# Shaping a minibinder for a bacterial SCP2 domain

The target was an SCP2 domain-containing protein from Betaproteobacteria, possibly a single domain of the full protein. Its binding site was mostly helical, with contributions from loops.

Target sequence: MNAFPELPWFRAYAAALEKDADFRANCRWFRGRVAFRVDGQACTVAFDDGMVTGVEEGMQGAEYVLSAPRSCWDRLLHADITLLRLYRAGELDIRGRNTEIMKNWKALFWIAEGMKLVAGSGRKD

Starting 70-residue minibinder: MKKKRVYKITTKFKGGDSLSFTLTLDDDGNVTVEDEDGDVYTRYIDKESDEYKKFLRRIFDFNGNVERIS

Structure prediction before any mutation:
């Protein structure tokens, strides 16, 4: 079992996305580096044409930074709540060039939804 | 010469939520986004550049429903 938000967890995330038709359909055009910042810890996942092309510790080269406390991420992973709802509530912050964020909101939404794929593996229901 | 094109872009998400923003394009290459909270962000993109064409294509073709409002 890989512990969120450790690097091996994000490698499992990348593997899960490779097999997910909803992610591919909604993100096939997306290219960018997305950092997931959990309190003082971060990993960055690189995307190209709906594929994960890299997974790294830290935020180097991140074009989009999704930041929140651990408790907020736990809700995203395990509860029936979405990136959009957490963002609107001010609980999760999205940093980057604002015109690019607005342009790519659909992709960012599904990037976050993809995290639920890993959260559900080896777990509840 | 000083014409502006204003669009409302609406993206619908799984579960029924949607997000809207206003996109304003002027003749000078300014691209202005107004989010749902009324916060305004302006970026310049050279209208003769491939970046400008690509930016518009992605917004209009991939991010949701587009409504011209002026």
């Amino acid at each position: 079992m890989n512990a969120f938000p450790e690097l091996p967890w994000f490698r499992a995330y990348a593997a899960a996305l490779e097999k997910d038709a909803d992610f591919r359909a909604n993100c096939r055009w997306f290219r960018g580096r997305v950092a997931f910042r959990v309190d003082g810890q971060a990993c960055t996942v690189a995307f190209d044409d709906g594929m994960v092309t890299g997974v790294e510790e830290g935020m180097q080269g991140a074009e989009y930074v999704l930041s929140a406390p651990r408790s907020c991420w736990d809700r995203l992973l395990h509860a029936d709540i979405t990136l959009l709802r957490l963002y609107r509530a001010g609980e999760l912050d999205i940093r980057g060039r604002n015109t690019e964020i607005m342009k790519n909101w659909k992709a960012l939404f599904w990037i976050a939804e993809g995290m639920k794929l890993v959260a559900g593996s080896g777990r509840k229901d | 010469m000083k014409k502006k094109r204003v669009y409302k872009i609406t993206t619908k998400f799984k579960g029924g939520d949607s997000l809207s923003f206003t996109l304003t394009l002027d003749d000078d290459g300014n691209v202005t986004v107004e989010d749902e909270d009324g916060d305004v962000y302006t970026r310049y993109i050279d209208k003769e550049s491939d970046e400008y064409k690509k930016f518009l294509r992605r917004i209009f073709d991939f991010n949701g429903n587009v409504e011209r409002i002026s």

The binder's strands covered a hydrophobic patch formed by target Leu84, Met102, Trp105 and Phe109, while its helix lay against target Trp29 and Lys103. Target Arg85, Arg88 and Glu100 supplied salt bridges. All structures and binding effects here were computed, not measured, and may be mistaken. Each mutant was built on the best design so far, called the current lead, and compared with it.

## 1. Tyr41Phe

Binder Tyr41, on strand 4, rested against target Asn98. Given Tyr41Phe, predicted binding dropped, and the starting design remained the lead. The mutant could not be placed reliably on the target. The lost hydroxyl may have mattered, although the original contact did not reveal why.

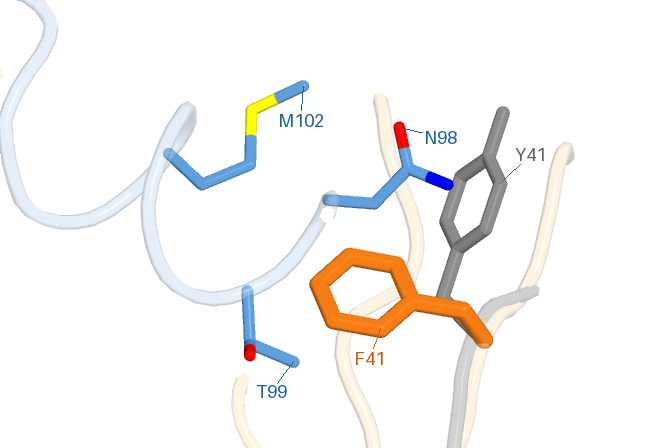
Tyr41Phe overlaid on the earlier pose near target Asn98, Thr99 and Met102, with the old side chain gray, the new one orange and target residues blue. Each close-up shows one of several predicted models, with close polar atoms joined by dashes; the text counts only contacts that most of the models share.

## 2. Phe62Asn

In the binder's helix, Phe62 leaned on target Trp29. When Phe62Asn was made, computed binding went up, and the mutant became the current lead. Asn62 formed a hydrogen bond with target Asn104, suggesting that this spot suited a small polar amide better than an aromatic ring.

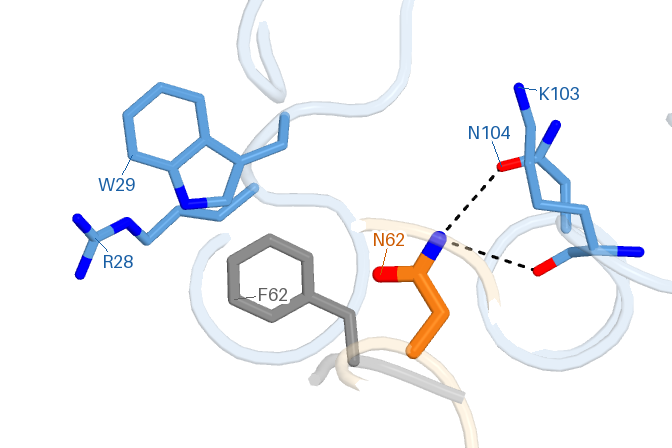
Phe62Asn with target Arg28, Trp29, Lys103 and Asn104.

## 3. Leu19Ile and Asn62Asp

Binder Leu19, on strand 2, touched target Trp105, and binder Asn62 hydrogen-bonded to target Asn104. The Leu19Ile, Asn62Asp mutant was predicted to bind far less avidly than the current lead and was discarded. No dependable bound arrangement emerged. Isoleucine branches closer to the backbone, and aspartate trades a hydrogen-bond donor for a charge, so either could have been responsible.

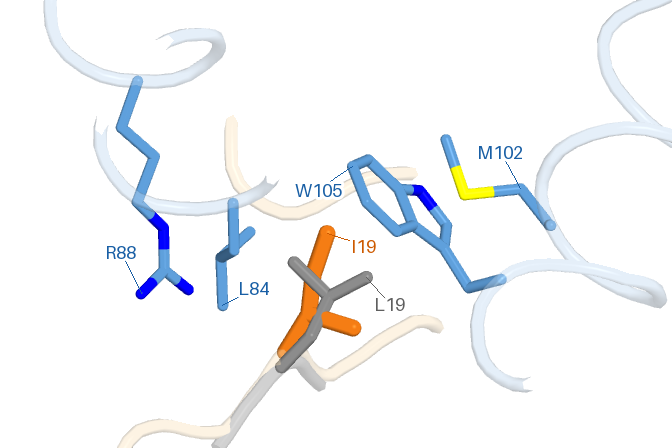
Leu19Ile among target Leu84, Arg88, Met102 and Trp105.

## 4. Glu36Asp and Arg43Glu

Glu36, in a binder loop, formed a salt bridge with target Arg88. Binder Arg43, on strand 4, paired with target Glu100 and touched target Thr99 and the like-charged Arg97. With Glu36Asp and Arg43Glu, modelled binding fell sharply, and neither was kept. The complex was too uncertain to interpret, but shortening one side chain and reversing the other's charge may have disrupted both pairings.

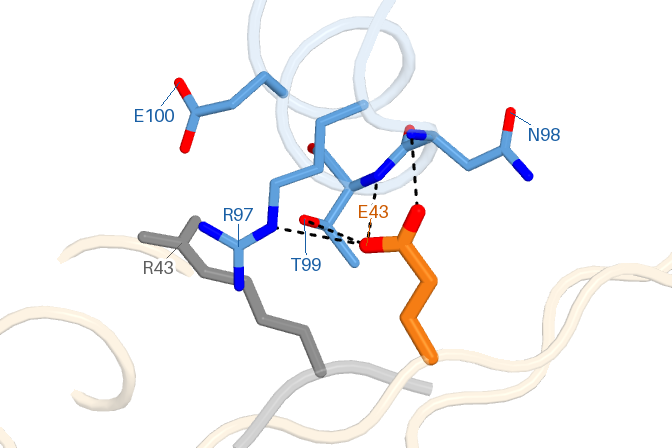
Arg43Glu beside target Arg97, Asn98, Thr99 and Glu100.

## 5. Asp17Phe and Phe21Met

On binder strand 2, Asp17 made a salt bridge with target Arg85, and Phe21 contacted target Met102. Making Asp17Phe and Phe21Met sent predicted binding far down, leaving the lead unchanged. The binder found no convincing placement. Losing either the charge pair or the rigid ring at position 21 could have contributed.

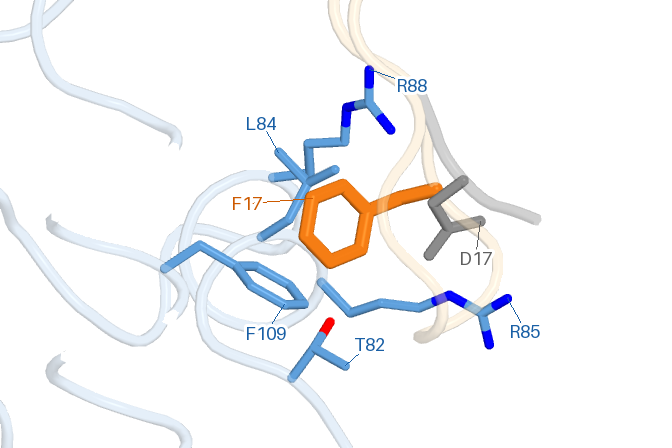
Asp17Phe superimposed on the earlier pose, near target Thr82, Leu84, Arg85 and Arg88.

## 6. Asp17Glu

Binder Asp17, the partner of target Arg85, was lengthened by one methylene. The Asp17Glu mutant was expected to bind more avidly than the current lead and replaced it. Glu17 gave up the salt bridge, hydrogen-bonded to target Thr82 and lay against target Thr82 and Leu84. Binder Phe13 also gained contact with target Lys106. The extra reach probably allowed a better fit while preserving a negative charge near the target's arginines.

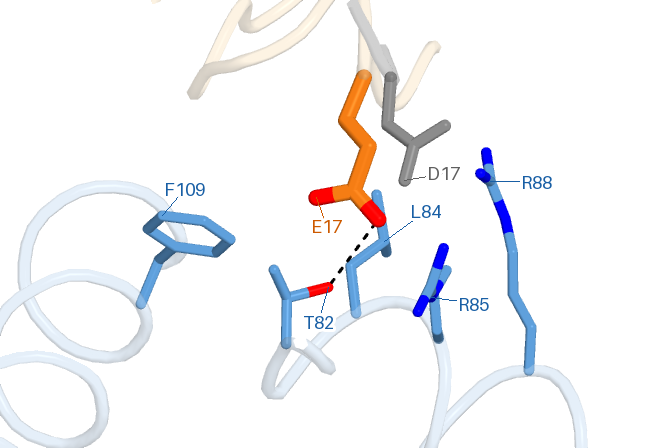
Asp17Glu with target Thr82, Leu84, Arg85 and Arg88.

## 7. Phe21Tyr and Arg58Val

Binder Phe21 touched target Met102, while Arg58, in the binder's helix, lay across target Trp29 and Lys103. Given Phe21Tyr and Arg58Val, predicted binding rose, and both were carried forward.

Tyr21 stayed on target Met102, and Val58 retained only target Lys103. Binder Leu19 reached target Met102, while binder Asn62 lost a hydrogen bond to the target's Lys103 backbone. Removing a positive charge beside a lysine may have helped, but this mutant did not separate the two changes.

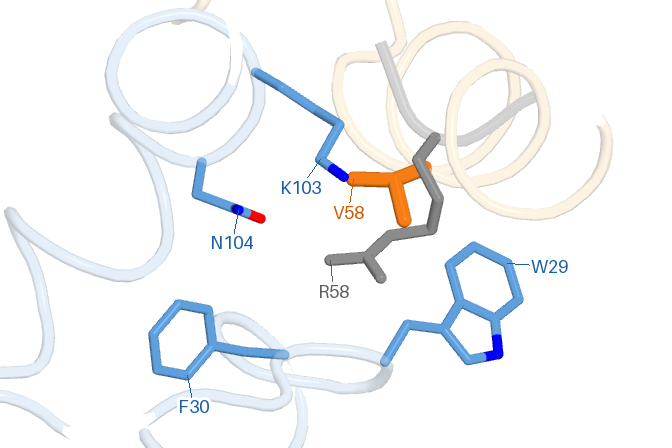
Arg58Val near target Trp29, Phe30, Lys103 and Asn104.

## 8. Leu19Phe and Asp61Ser

Binder Leu19 sat against target Met102 and Trp105, and Asp61, in the binder's helix, grazed target Trp29. When Leu19Phe and Asp61Ser were introduced, computed binding went down, so the lead stood. Phe19 added contact with target Leu84, while Ser61 remained marginal. These contacts did not explain the loss, though crowding by the ring or removal of the negative charge might.

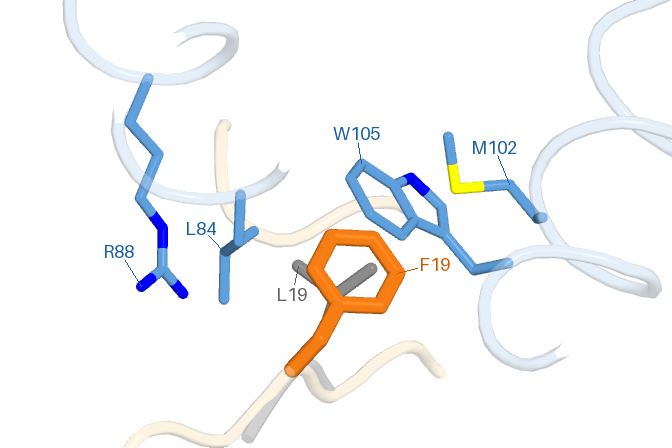
Leu19Phe among target Leu84, Arg88, Met102 and Trp105.

## 9. Tyr41Thr and Ile59Tyr

Binder Tyr41 met target Asn98, and Ile59, in the binder's helix, met target Lys103. The Tyr41Thr, Ile59Tyr mutant was predicted to bind much less avidly and was set aside.

Both positions kept their partners. Thr41 even hydrogen-bonded to target Asn98, and binder Tyr21 to the backbone of target Met102, although binder Leu19 lost touch with that methionine. Poorer packing at either mutated position may have outweighed the added hydrogen bonds.

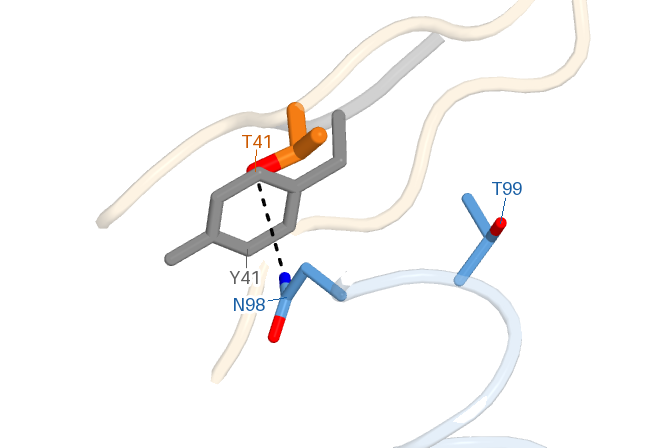
Tyr41Thr beside target Asn98 and Thr99.

## 10. Thr11Ile, Val31Ile and Lys54Arg

Binder Thr11, on strand 1, touched target Lys106. Binder Val31, on strand 3, and Lys54, in the helix, had no consistent target partners. With Thr11Ile, Val31Ile and Lys54Arg, modelled binding rose, and all three entered the lead.

Ile11 kept its contact, and Ile31 gained none. Arg54 hydrogen-bonded to the target's Trp29 backbone and paired with target Asp49, close to the like-charged Arg31. Binder Glu17 picked up target Arg85, while binder Leu19 lost target Met102. The arginine's bonds offered one explanation, but the isoleucines, which suit strands and add hydrophobic bulk, offered another.

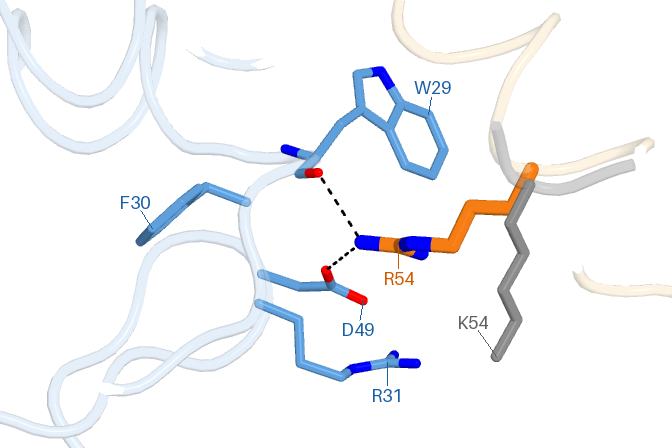
Lys54Arg with target Trp29, Phe30, Arg31 and Asp49.

## 11. Tyr21Phe

Binder Tyr21, resting on target Met102, was returned to its original identity. With Tyr21Phe made, predicted binding stayed about level, and the lead kept tyrosine. Phe21 made the same contact, so the hydroxyl seemed dispensable. This pointed to Arg58Val as the likelier source of the gain in mutant 7.

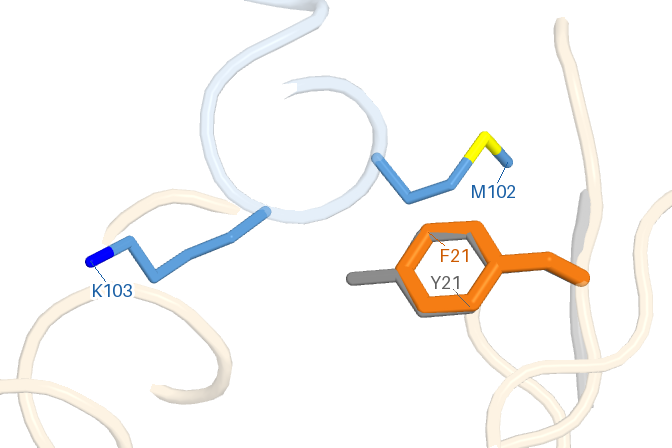
Tyr21Phe beside target Met102 and Lys103.

## 12. Tyr41Arg and Arg54Gln

Binder Tyr41 contacted target Asn98, and binder Arg54 engaged target Asp49 and the Trp29 backbone. The Tyr41Arg, Arg54Gln mutant was expected to bind less avidly than the current lead and was dropped. Arg41 still touched target Asn98, and binder Val33 gained target Thr99, but Gln54 only brushed target Trp29. The cost could have come from losing either the aromatic ring or the arginine's bonds.

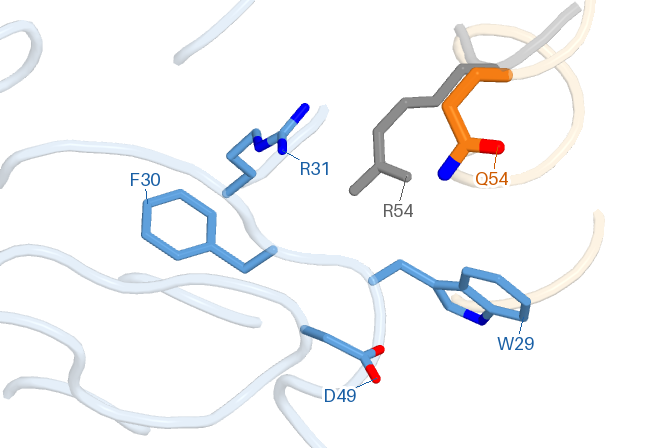
Arg54Gln near target Trp29, Phe30, Arg31 and Asp49.

## 13. Lys14Arg

Binder Lys14, on strand 1, lay along target Phe109 and Trp110 and paired with target Glu113. Given Lys14Arg, computed binding held roughly steady, and lysine stayed. Arg14 preserved those contacts and added a salt bridge to target Asp80, but also approached target Lys116 and Arg123. The new attraction and repulsion may have cancelled.

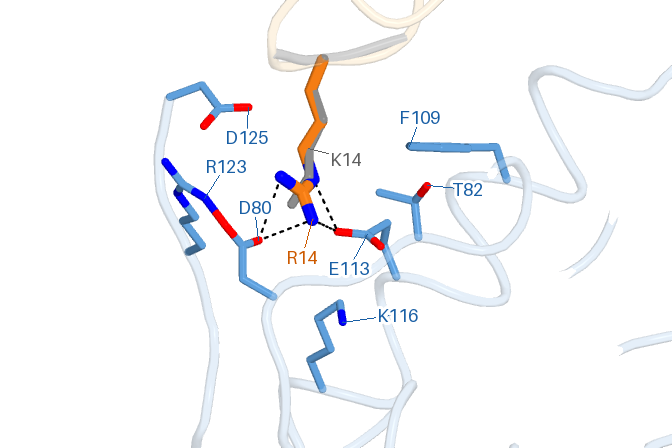
Lys14Arg with target Asp80, Phe109, Glu113, Lys116 and Arg123.

## 14. Glu36Lys, Phe55Leu and Asp61Gly

Binder Glu36 paired with target Arg88. In the binder's helix, Phe55 pressed on target Lys103, and Asp61 skimmed target Arg28. When Glu36Lys, Phe55Leu and Asp61Gly were made, predicted binding went down steeply, and none was retained.

No trustworthy complex resulted. Each change was a plausible cause: lysine put a positive charge where an arginine's partner had been, leucine offered less packing surface, and glycine tends to destabilize helices.

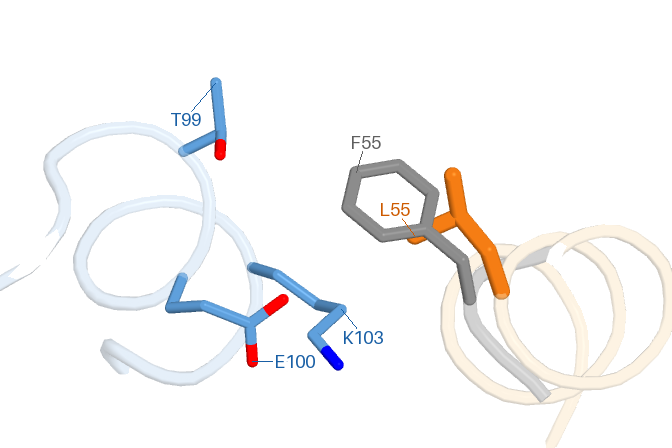
Phe55Leu overlaid on the earlier pose, beside target Thr99, Glu100 and Lys103.

## 15. Arg43Glu

Binder Arg43 lay against target Arg97, hydrogen-bonded to target Thr99 and paired with target Glu100. The Arg43Glu mutant was predicted to bind less avidly, so the lead kept arginine.

Glu43 retained the hydrogen bond and paired with target Arg97, but now faced a like charge in target Glu100. Added contacts from binder Val33 to target Thr99 and binder Arg54 to target Trp29 did not compensate. The longer arginine probably fitted this mixed-charge surface better. The larger loss in mutant 4 hinted that Glu36Asp had also hurt, although the backgrounds differed.

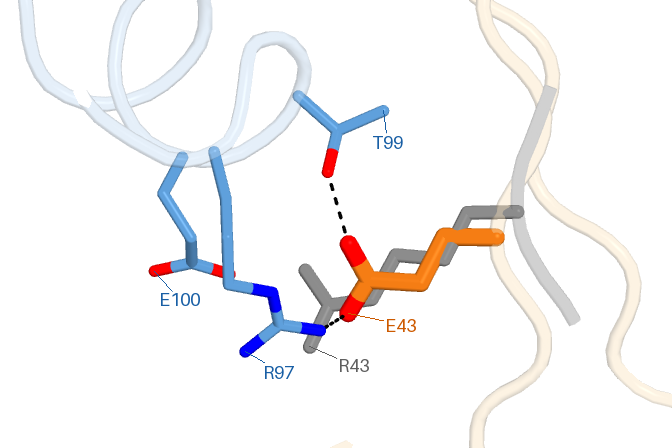
Arg43Glu with target Arg97, Thr99 and Glu100.

## 16. Arg57Lys and Asn63Ala

Arg57, in the binder's helix, rested on target Trp29, and Asn63, in the following loop, lightly touched target Lys103 and Lys106. Given Arg57Lys and Asn63Ala, modelled binding rose, and this mutant became the current lead.

Lys57 stayed on target Trp29, Ala63 had no regular partner, and binder Asp35 lost its packing against target Met102. Binder Asp61, however, now paired with target Arg28 and both hydrogen-bonded to and packed against target Trp29. The benefit may therefore have been indirect, with either mutation helping a neighbour settle.

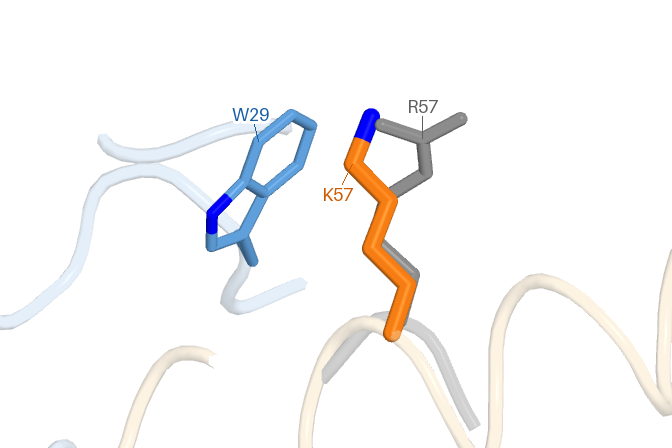
Arg57Lys beside target Trp29.

## 17. Arg54Ser

Binder Arg54 bonded to target Asp49 and the Trp29 backbone, near target Arg31. When Arg54Ser was made, predicted binding hardly moved, and the lead was unchanged.

Ser54 made no lasting contact, binder Val58 lost target Trp29, and binder Asp61 lost its polar bonds to target Arg28 and Trp29. Relief of repulsion from target Arg31 may have offset these losses, or the bonds may have been worth little, which would weaken the explanation for mutant 16. The result also shifted suspicion toward the isoleucines for the gain in mutant 10, and toward Tyr41Arg for the loss in mutant 12.

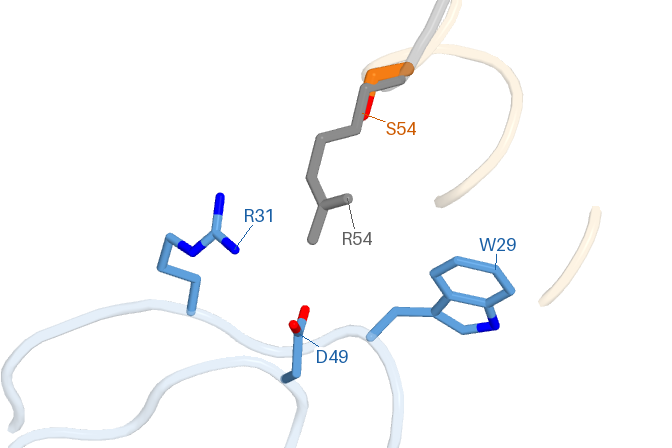
Arg54Ser near target Trp29, Arg31 and Asp49.

## 18. Asp35Gln, Glu36Leu and Ile59Ala

Binder Asp35, on strand 3, just reached target Met102, while binder Glu36 paired with target Arg88 and binder Ile59 leaned on target Lys103. The Asp35Gln, Glu36Leu, Ile59Ala mutant was expected to bind less avidly and was not adopted.

Gln35 and binder Leu19 now packed against target Met102, and binder Val33 against target Thr99. However, Leu36 had no steady partner, Ala59 scarcely reached target Lys103, and binder Arg43 lost its hydrogen bond to target Thr99. Together, these losses probably outweighed the new packing.

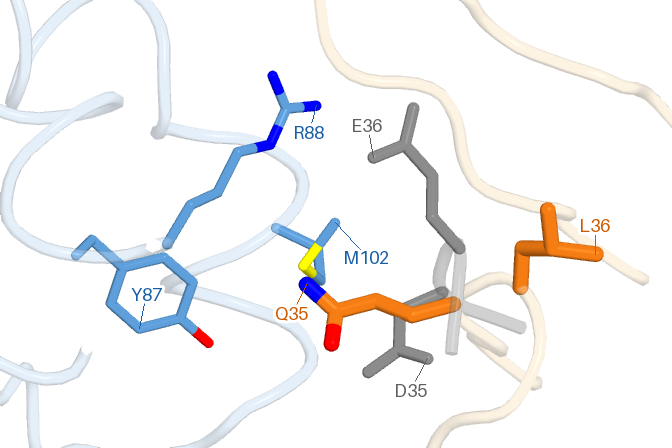
Asp35Gln and Glu36Leu with target Tyr87, Arg88 and Met102.

## What this target wants from a binder

The best design overall was mutant 16, predicted to bind far better than the start, with a confidently modelled interface. It carried Thr11Ile, Asp17Glu, Phe21Tyr, Val31Ile, Lys54Arg, Arg57Lys, Arg58Val, Phe62Asn and Asn63Ala.

Final sequence: MKKKRVYKITIKFKGGESLSYTLTLDDDGNITVEDEDGDVYTRYIDKESDEYKRFLKVIFDNAGNVERIS

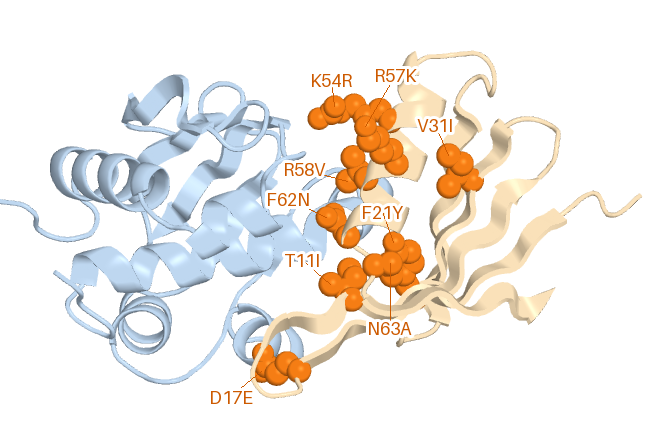
The final complex, with the target pale blue, the binder pale orange and side chains that differ from the start as orange spheres.

The predictions favored a binder with hydrophobic strand residues over the target's helices. Binder Phe13, never varied, covered target Leu84, Trp105, Lys106 and Phe109. Binder Leu19 met target Trp105, and either phenylalanine or tyrosine at position 21 met target Met102. From the binder's helix, Phe55, Val58 and Ile59 gave target Lys103 a nonpolar surface to lie against.

Among polar binder residues, single mutations supported Glu17 for reaching target Thr82, Tyr41 beside target Asn98, Arg43 opposite target Glu100, and Asn62, which ended up hydrogen-bonded to the target's Lys103 backbone. Combined mutants suggested keeping binder Glu36 opposite target Arg88. Binder position 14 accepted lysine or arginine, and position 54 accepted arginine or serine.

The predictions disfavored reversing the charge at binder position 43 or removing the hydroxyl at 41. Replacing binder Leu19, Glu36, Phe55, Ile59 or Asp61 also looked risky, although those changes were only tested alongside others.